# Side-chain changes in a minibinder against a DUF1064 domain-containing protein

Target, a DUF1064 domain-containing protein: MFFTRKNKYGNKKIKTANNGSFDSKLELSHYEQLLWLEKAKKIKDLQRQVSIKLAKSPKCRIVYKADFVFYDIENKEWVVMDSKGFVTDSFRLKKAWLLDNFTNFRFEIVYKNKQDVEYPYSDDGINFEDYIKNYKKL

Starting binder and first baseline: MLFLLRVLMRMVRNKEESKLTRRERRELVRKIYRVAAGDDEERVLGQAQDLLIEVVAAMDAAKARQ

Predicted starting complex, target first:
Amino acid sequence: MFFTRKNKYGNKKIKTANNGSFDSKLELSHYEQLLWLEKAKKIKDLQRQVSIKLAKSPKCRIVYKADFVFYDIENKEWVVMDSKGFVTDSFRLKKAWLLDNFTNFRFEIVYKNKQDVEYPYSDDGINFEDYIKNYKKL
Amino acid sequence: MLFLLRVLMRMVRNKEESKLTRRERRELVRKIYRVAAGDDEERVLGQAQDLLIEVVAAMDAAKARQ
């Protein structure tokens, strides 16, 4: 996706050829806050830029790229989190695909002043904990 | 309101997990709103980090009273 209206870096305008560059100030702020929560032992296993494979076939390379993934210690569940200024139709489709195919996690879209929280559509599907434990470290 | 402050609000308002008294919850909620009212983002973030430490300590003390 290509944004030309908002610049959060440099002179308040961001290069929009890359969605990550557009949102990196908000994403960075959320990352710093998540690091503090991890230090306070409220979350653990914080990871950035996690590519979640949406299709079962190894030949389909469609991924959901999550800004953050972590374990919420208090609520005892994995969290997939995105920092977003905009929600596009492509994002909505990939989110729906994620929530339909994975289970045992919470999904959050975190805006500057609010968040949307969603849960998997059913108990069927890939257990996110099993998926993320095999993903780690690269 | 800053993401961290929204997290703190959820933690403080969770009666079952926090074990805080009603008076303790009201006081911490007021502090969260006071920090959120600041207009300097760097100062608000720093104050939110300090408040996280305070909230965790208050919740630990409340649990120790159980």

All structures and effects described here were predicted by a structural model and have not been verified by experiment.

## R6H and R10W

Binder R6, in helix 1, hydrogen-bonded to target Q115 and the backbone of Y111, K112 and K114, while binder R10 grazed target D72, N75 and E108. Together, R6H and R10W were a predicted setback for binding. No reliable bound structure emerged, and neither change could be singled out.

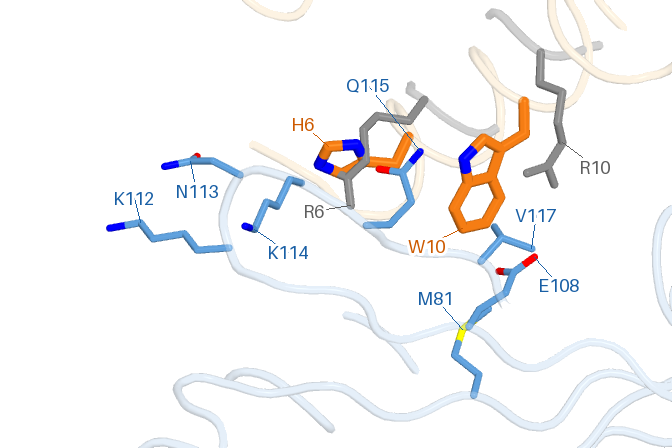
R6H and R10W near target E108 and K112 to Q115, with old side chains gray, new ones orange and target residues blue. The close-ups each come from a single predicted structure, whose polar contacts are dashed; the text follows the consensus of the predictions, so the two can differ.

## M1N and R6E

The backbone of binder M1 hydrogen-bonded to target N113, in the loop that binder R6 also contacted. With M1N and R6E, the binder was expected to bind worse. Its placement was uncertain, leaving the cause unresolved.

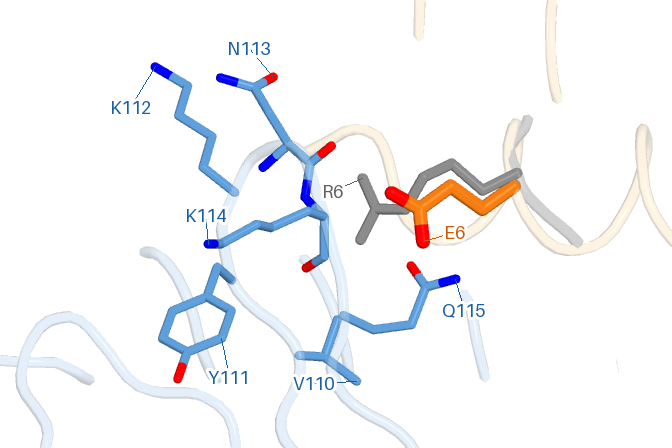
R6E beside target Y111 to Q115.

## E17K and K63R

Binder loop residue E17 lay against target E74, while K63, in helix 3, had no lasting contact. The E17K/K63R design's estimated affinity was higher than the baseline's, and both changes were kept.

K17 hydrogen-bonded to target N75 and the E74 backbone. R63 formed a salt bridge with E74, despite lying near the target's positive K42. Elsewhere, binder V56 met target K42, and binder E41 lost its salt bridge to target K112. Better charge matching around E74 probably helped, although the two contributions were not separated.

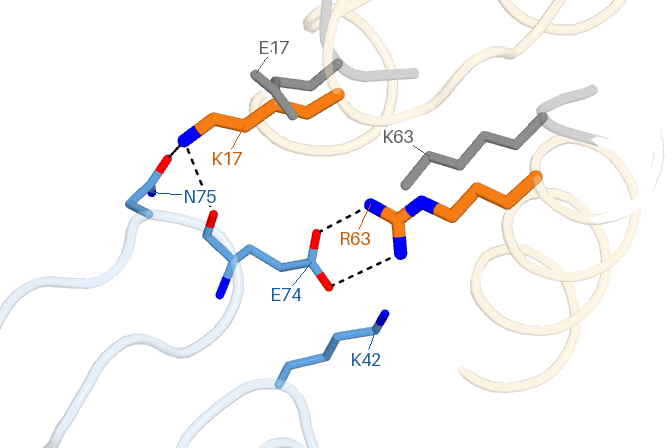
E17K and K63R with target K42, E74 and N75.

## M11Y

Binder M11, in helix 1, rested against target K42. Introducing M11Y was a large setback for predicted binding. The complex could not be modelled reliably, but a rigid ring may have fitted poorly where flexible methionine had lain.

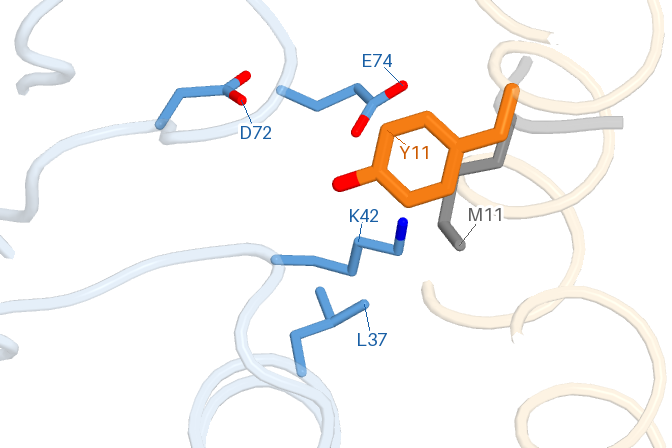
M11Y near target L37, K42 and E74.

## L4Y and K17R

Binder L4, in helix 1, touched target Q33 and L37, and its backbone hydrogen-bonded to Q33. Binder K17 engaged target E74 and N75. With L4Y and K17R, the binder was predicted to bind far worse and had no convincing placement. Tyrosine may have crowded the site, though K17R could also have contributed.

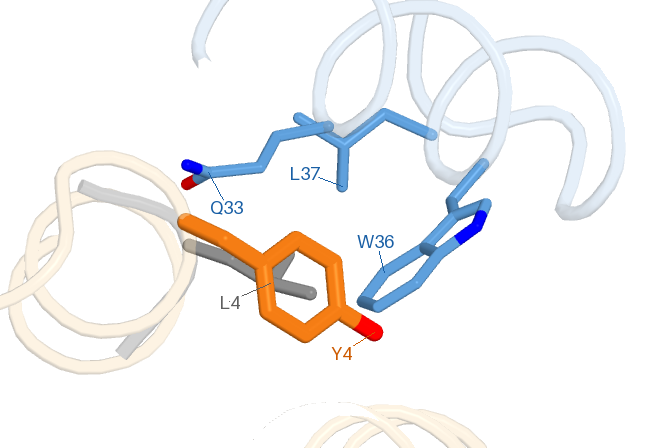
L4Y with target Q33, W36 and L37.

## V7L and E42D

Binder V7, in helix 1, sat against target L37, while E42, in helix 3, only brushed target R5. Estimated affinity for V7L/E42D fell far below the baseline's. No dependable contacts were available, but leucine's extra bulk was one possible cause.

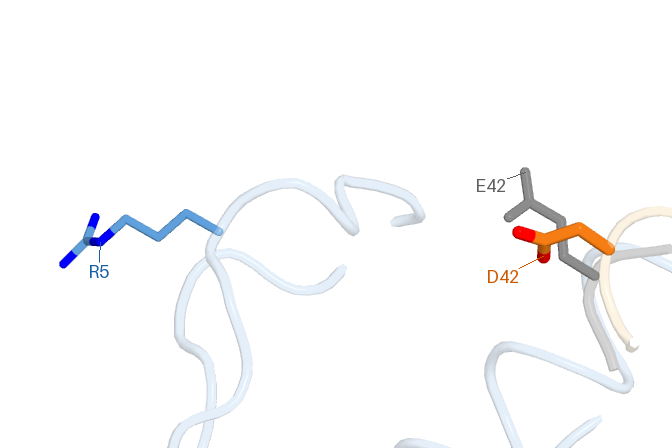
E42D beside target R5.

## L52Y

Binder L52, in helix 3, nestled against W36, L37 and A40 on a target helix. L52Y alone was a severe setback for modelled binding and left the bound arrangement uncertain. This hydrophobic patch probably suited leucine better than a larger ring with a polar tip.

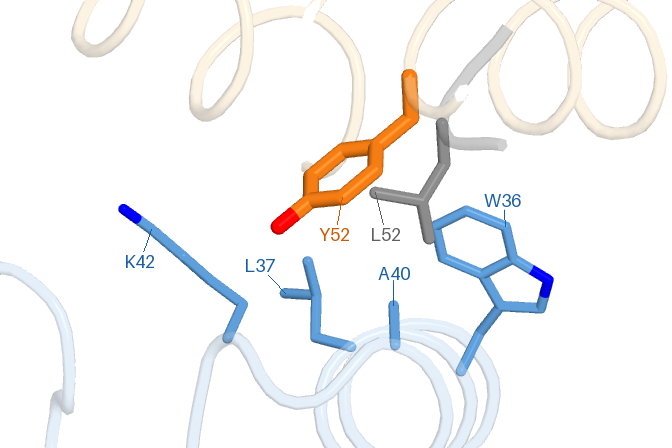
L52Y with target W36, L37 and A40.

## L4K and Q49G

Binder L4 contacted target Q33 and L37, and Q49, in helix 3, lay against target W36. Given L4K and Q49G, the binder was expected to bind much worse. No trustworthy complex resulted. Lysine may have put charge on a nonpolar surface, while glycine removed a contacting side chain and could have loosened the helix.

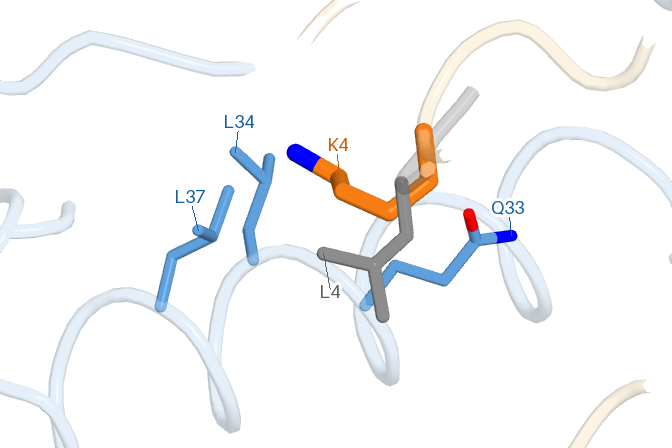
L4K near target Q33, L34 and L37.

## R6L

Binder R6 lay along target N113, K114 and Q115, hydrogen-bonding to Q115 and the neighboring loop backbone. The R6L design's estimated affinity was far higher, and it became the baseline.

L6 touched only target Q115. Binder M1 now bonded to target N113 backbone to backbone, and binder E41 regained its salt bridge with target K112. Arginine's hydrogen bonds were apparently dispensable here, and leucine may have let nearby contacts settle more favorably.

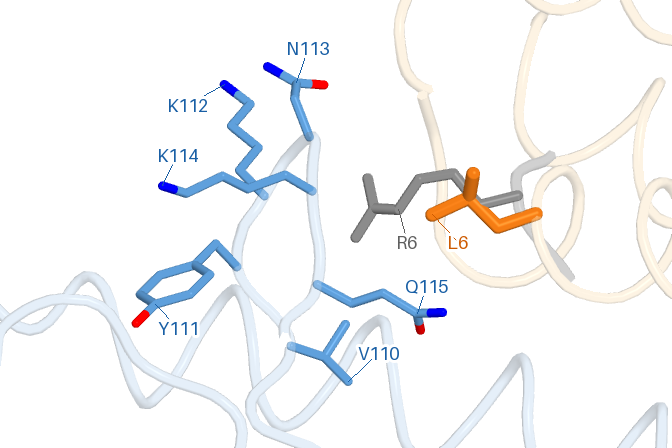
R6L beside target V110 to Q115.

## L6R and Q49R

Binder L6 touched target Q115, and binder Q49 touched target W36. Introduced together, L6R and Q49R improved predicted binding and were carried forward.

R6 again hydrogen-bonded to target Q115 and the loop backbone, now including N113, while R49 lay against W36. This design differed from the E17K/K63R baseline only by Q49R, which therefore accounted for the gain over that earlier design. A cation–π interaction, the attraction of a positive group to an aromatic face, was a plausible reason. Whether restoring R6 itself helped remained unknown.

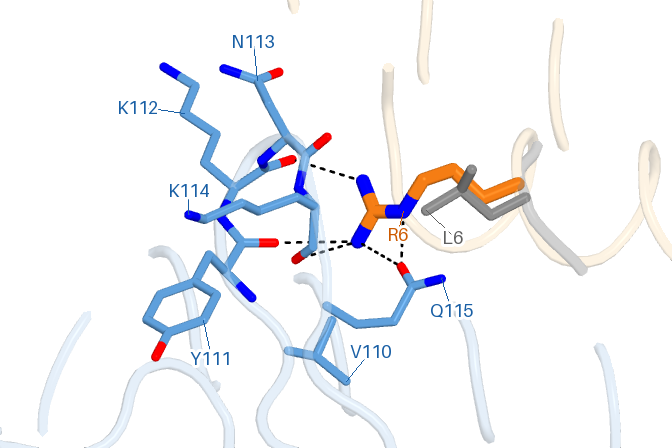
L6R beside target V110 to Q115.

## L2P and R49L

Binder L2, in the N-terminal loop, rested on target Q33, and binder R49 on target W36. With L2P and R49L, the binder was predicted to bind far worse.

P2 only skimmed target Q33 and K112. L49 still met W36, but binder L45 lost contact with that ring, and a new salt bridge between binder R10 and target E108 did not compensate. Losing the positive charge beside W36 may have mattered, although this pair alone could not show it.

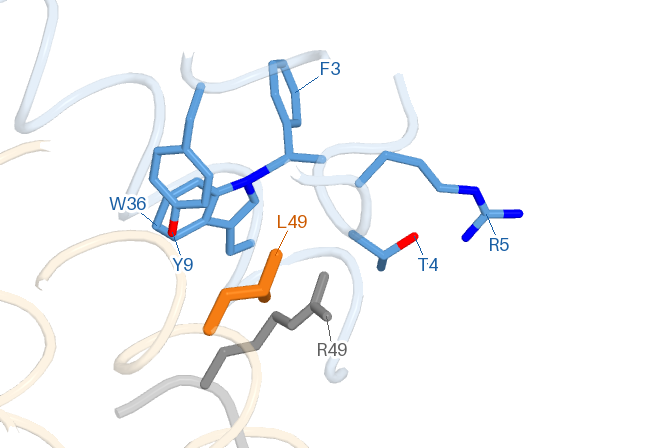
R49L near target R5, Y9 and W36.

## F3Y and K17S

Binder F3, in helix 1, sat among target H30, Q33, L34, M81 and V110, while K17 bonded to target E74 and N75. Estimated affinity for F3Y/K17S was close to that of the baseline, which was retained. Y3 kept the same neighbors, and S17 hydrogen-bonded to E74. Preserving the aromatic ring probably preserved the fit.

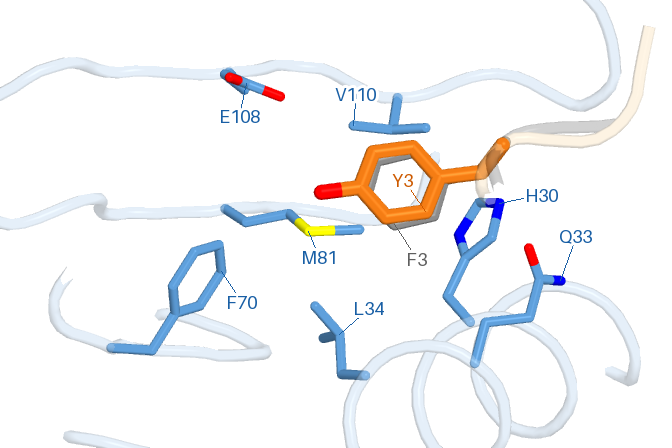
F3Y among target H30, Q33, L34, M81 and V110.

## L4S and V56Y

Binder L4 now touched target Q33, W36 and L37, while V56, in helix 3, scarcely reached target A40 and K42. Introducing L4S and V56Y was a major predicted setback. The binder could not be placed with confidence. Serine may have sacrificed hydrophobic contact, or tyrosine may have crowded the interface edge.

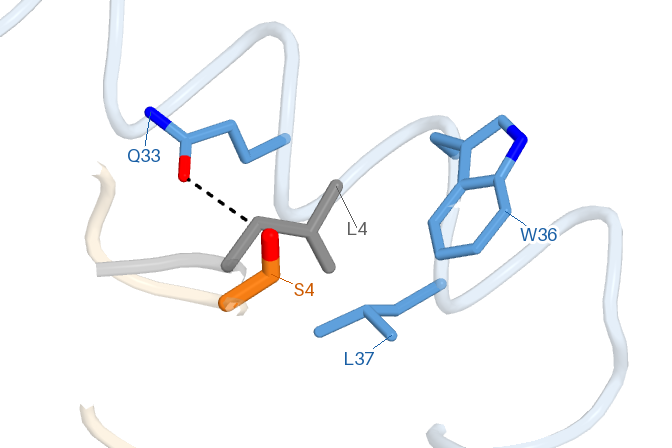
L4S with target Q33, W36 and L37.

## L2D and K17N

Binder L2 contacted target Q33, and binder K17 bonded to target E74 and N75. With L2D and K17N, the binder was expected to bind about equally well, so the baseline stood. D2 formed a salt bridge with target K112, while N17 hardly reached E74. Either the gain offset the loss, or neither position mattered greatly.

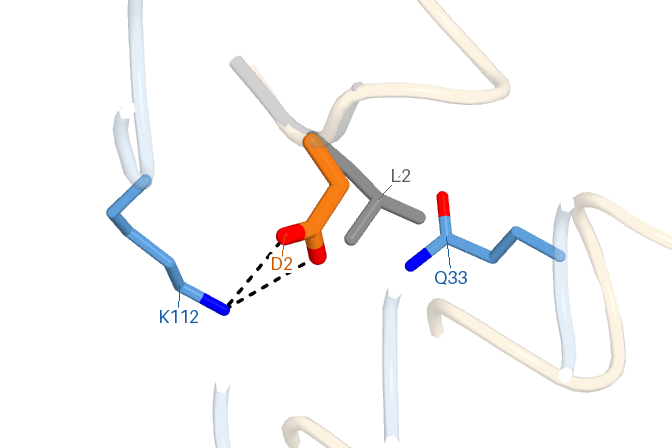
L2D with target Q33 and K112.

## E41D

Binder E41, in helix 3, formed a salt bridge with target K112. The E41D design's estimated affinity was lower than the baseline's. D41 kept the bridge, so the contacts did not explain the decline, although the shorter side chain may have worsened its geometry.

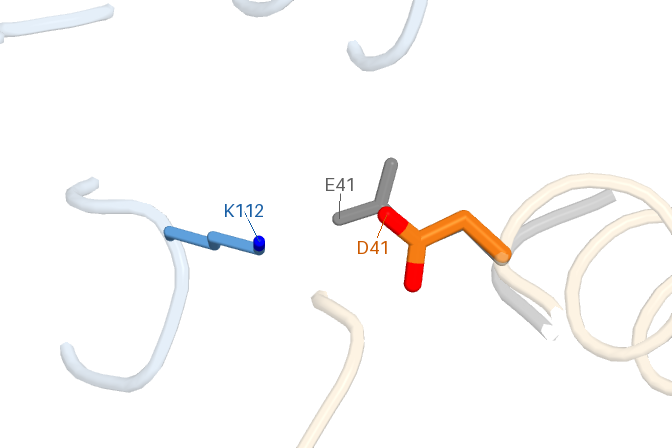
E41D beside target K112.

## F3M and R10P

Binder F3 occupied the site around target L34, M81 and V110, while binder R10 grazed target E108 and Q115. Together, F3M and R10P were a large setback for computed binding. No reliable structure showed why. Loss of the ring and disruption of helix 1 by proline were both plausible.

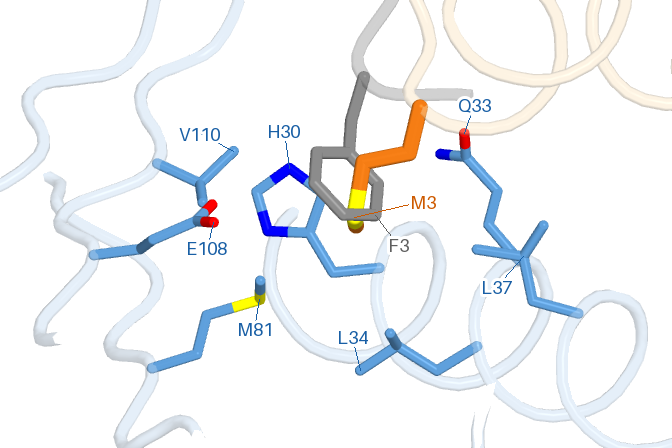
F3M among target H30, L34, M81 and V110.

## L2P and R43E

Binder L2 lay against target Q33, while R43, in helix 3, had no consistent partner on the target. With L2P and R43E, the binder was predicted to bind about as well, and neither change was kept.

P2 lightly touched target Q33 and K112, and E43 made no lasting contact. Proline's tolerance here suggested that R49L had caused most of the loss in the L2P/R49L design.

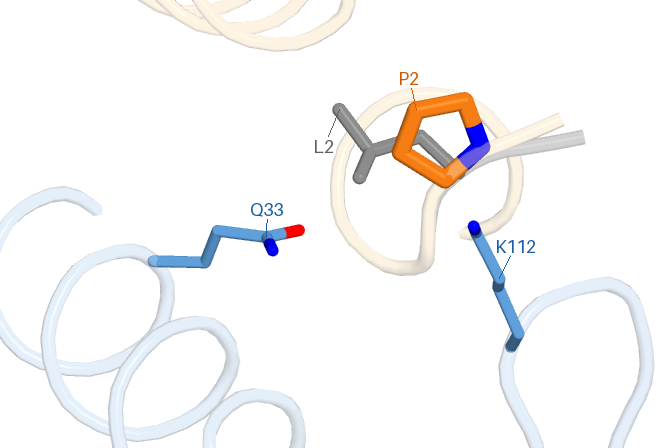
L2P with target Q33 and K112.

## E17K, Q49R and K63R together

The best design carried E17K, Q49R and K63R, with position 6 back at its original arginine. Its predicted binding was far better than the starting binder's, and its interface was modelled with confidence.

Final binder: MLFLLRVLMRMVRNKEKSKLTRRERRELVRKIYRVAAGDDEERVLGQARDLLIEVVAAMDAARARQ

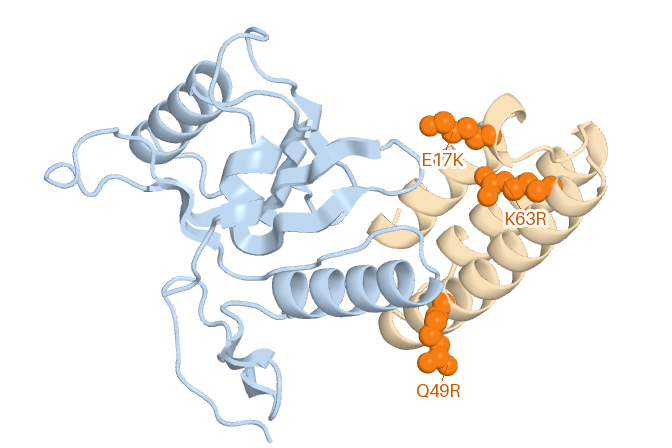
The final complex, with the target pale blue, the binder pale orange and the side chains changed by E17K, Q49R and K63R as orange spheres.

The predictions favored a closely fitted hydrophobic core against the target helix spanning H30 to A40: an aromatic ring at binder position 3, leucines at 4 and 52, and valine at 7, with methionine at 11 beside target K42. Tyrosine at 11 or 52 was strongly disfavored. The evidence for positions 3, 4 and 7, and against proline in helix 1, was less certain because it came from paired changes.

Around that core, the predictions favored binder R49 against target W36, glutamate over aspartate at 41 opposite target K112, and the K17/R63 pair near target E74, although designs with small polar residues at 17 fared similarly. Binder position 2 was permissive. Position 6 accepted arginine or leucine beside target Q115, whereas designs carrying histidine or glutamate there, each with a second change, were predicted to bind worse.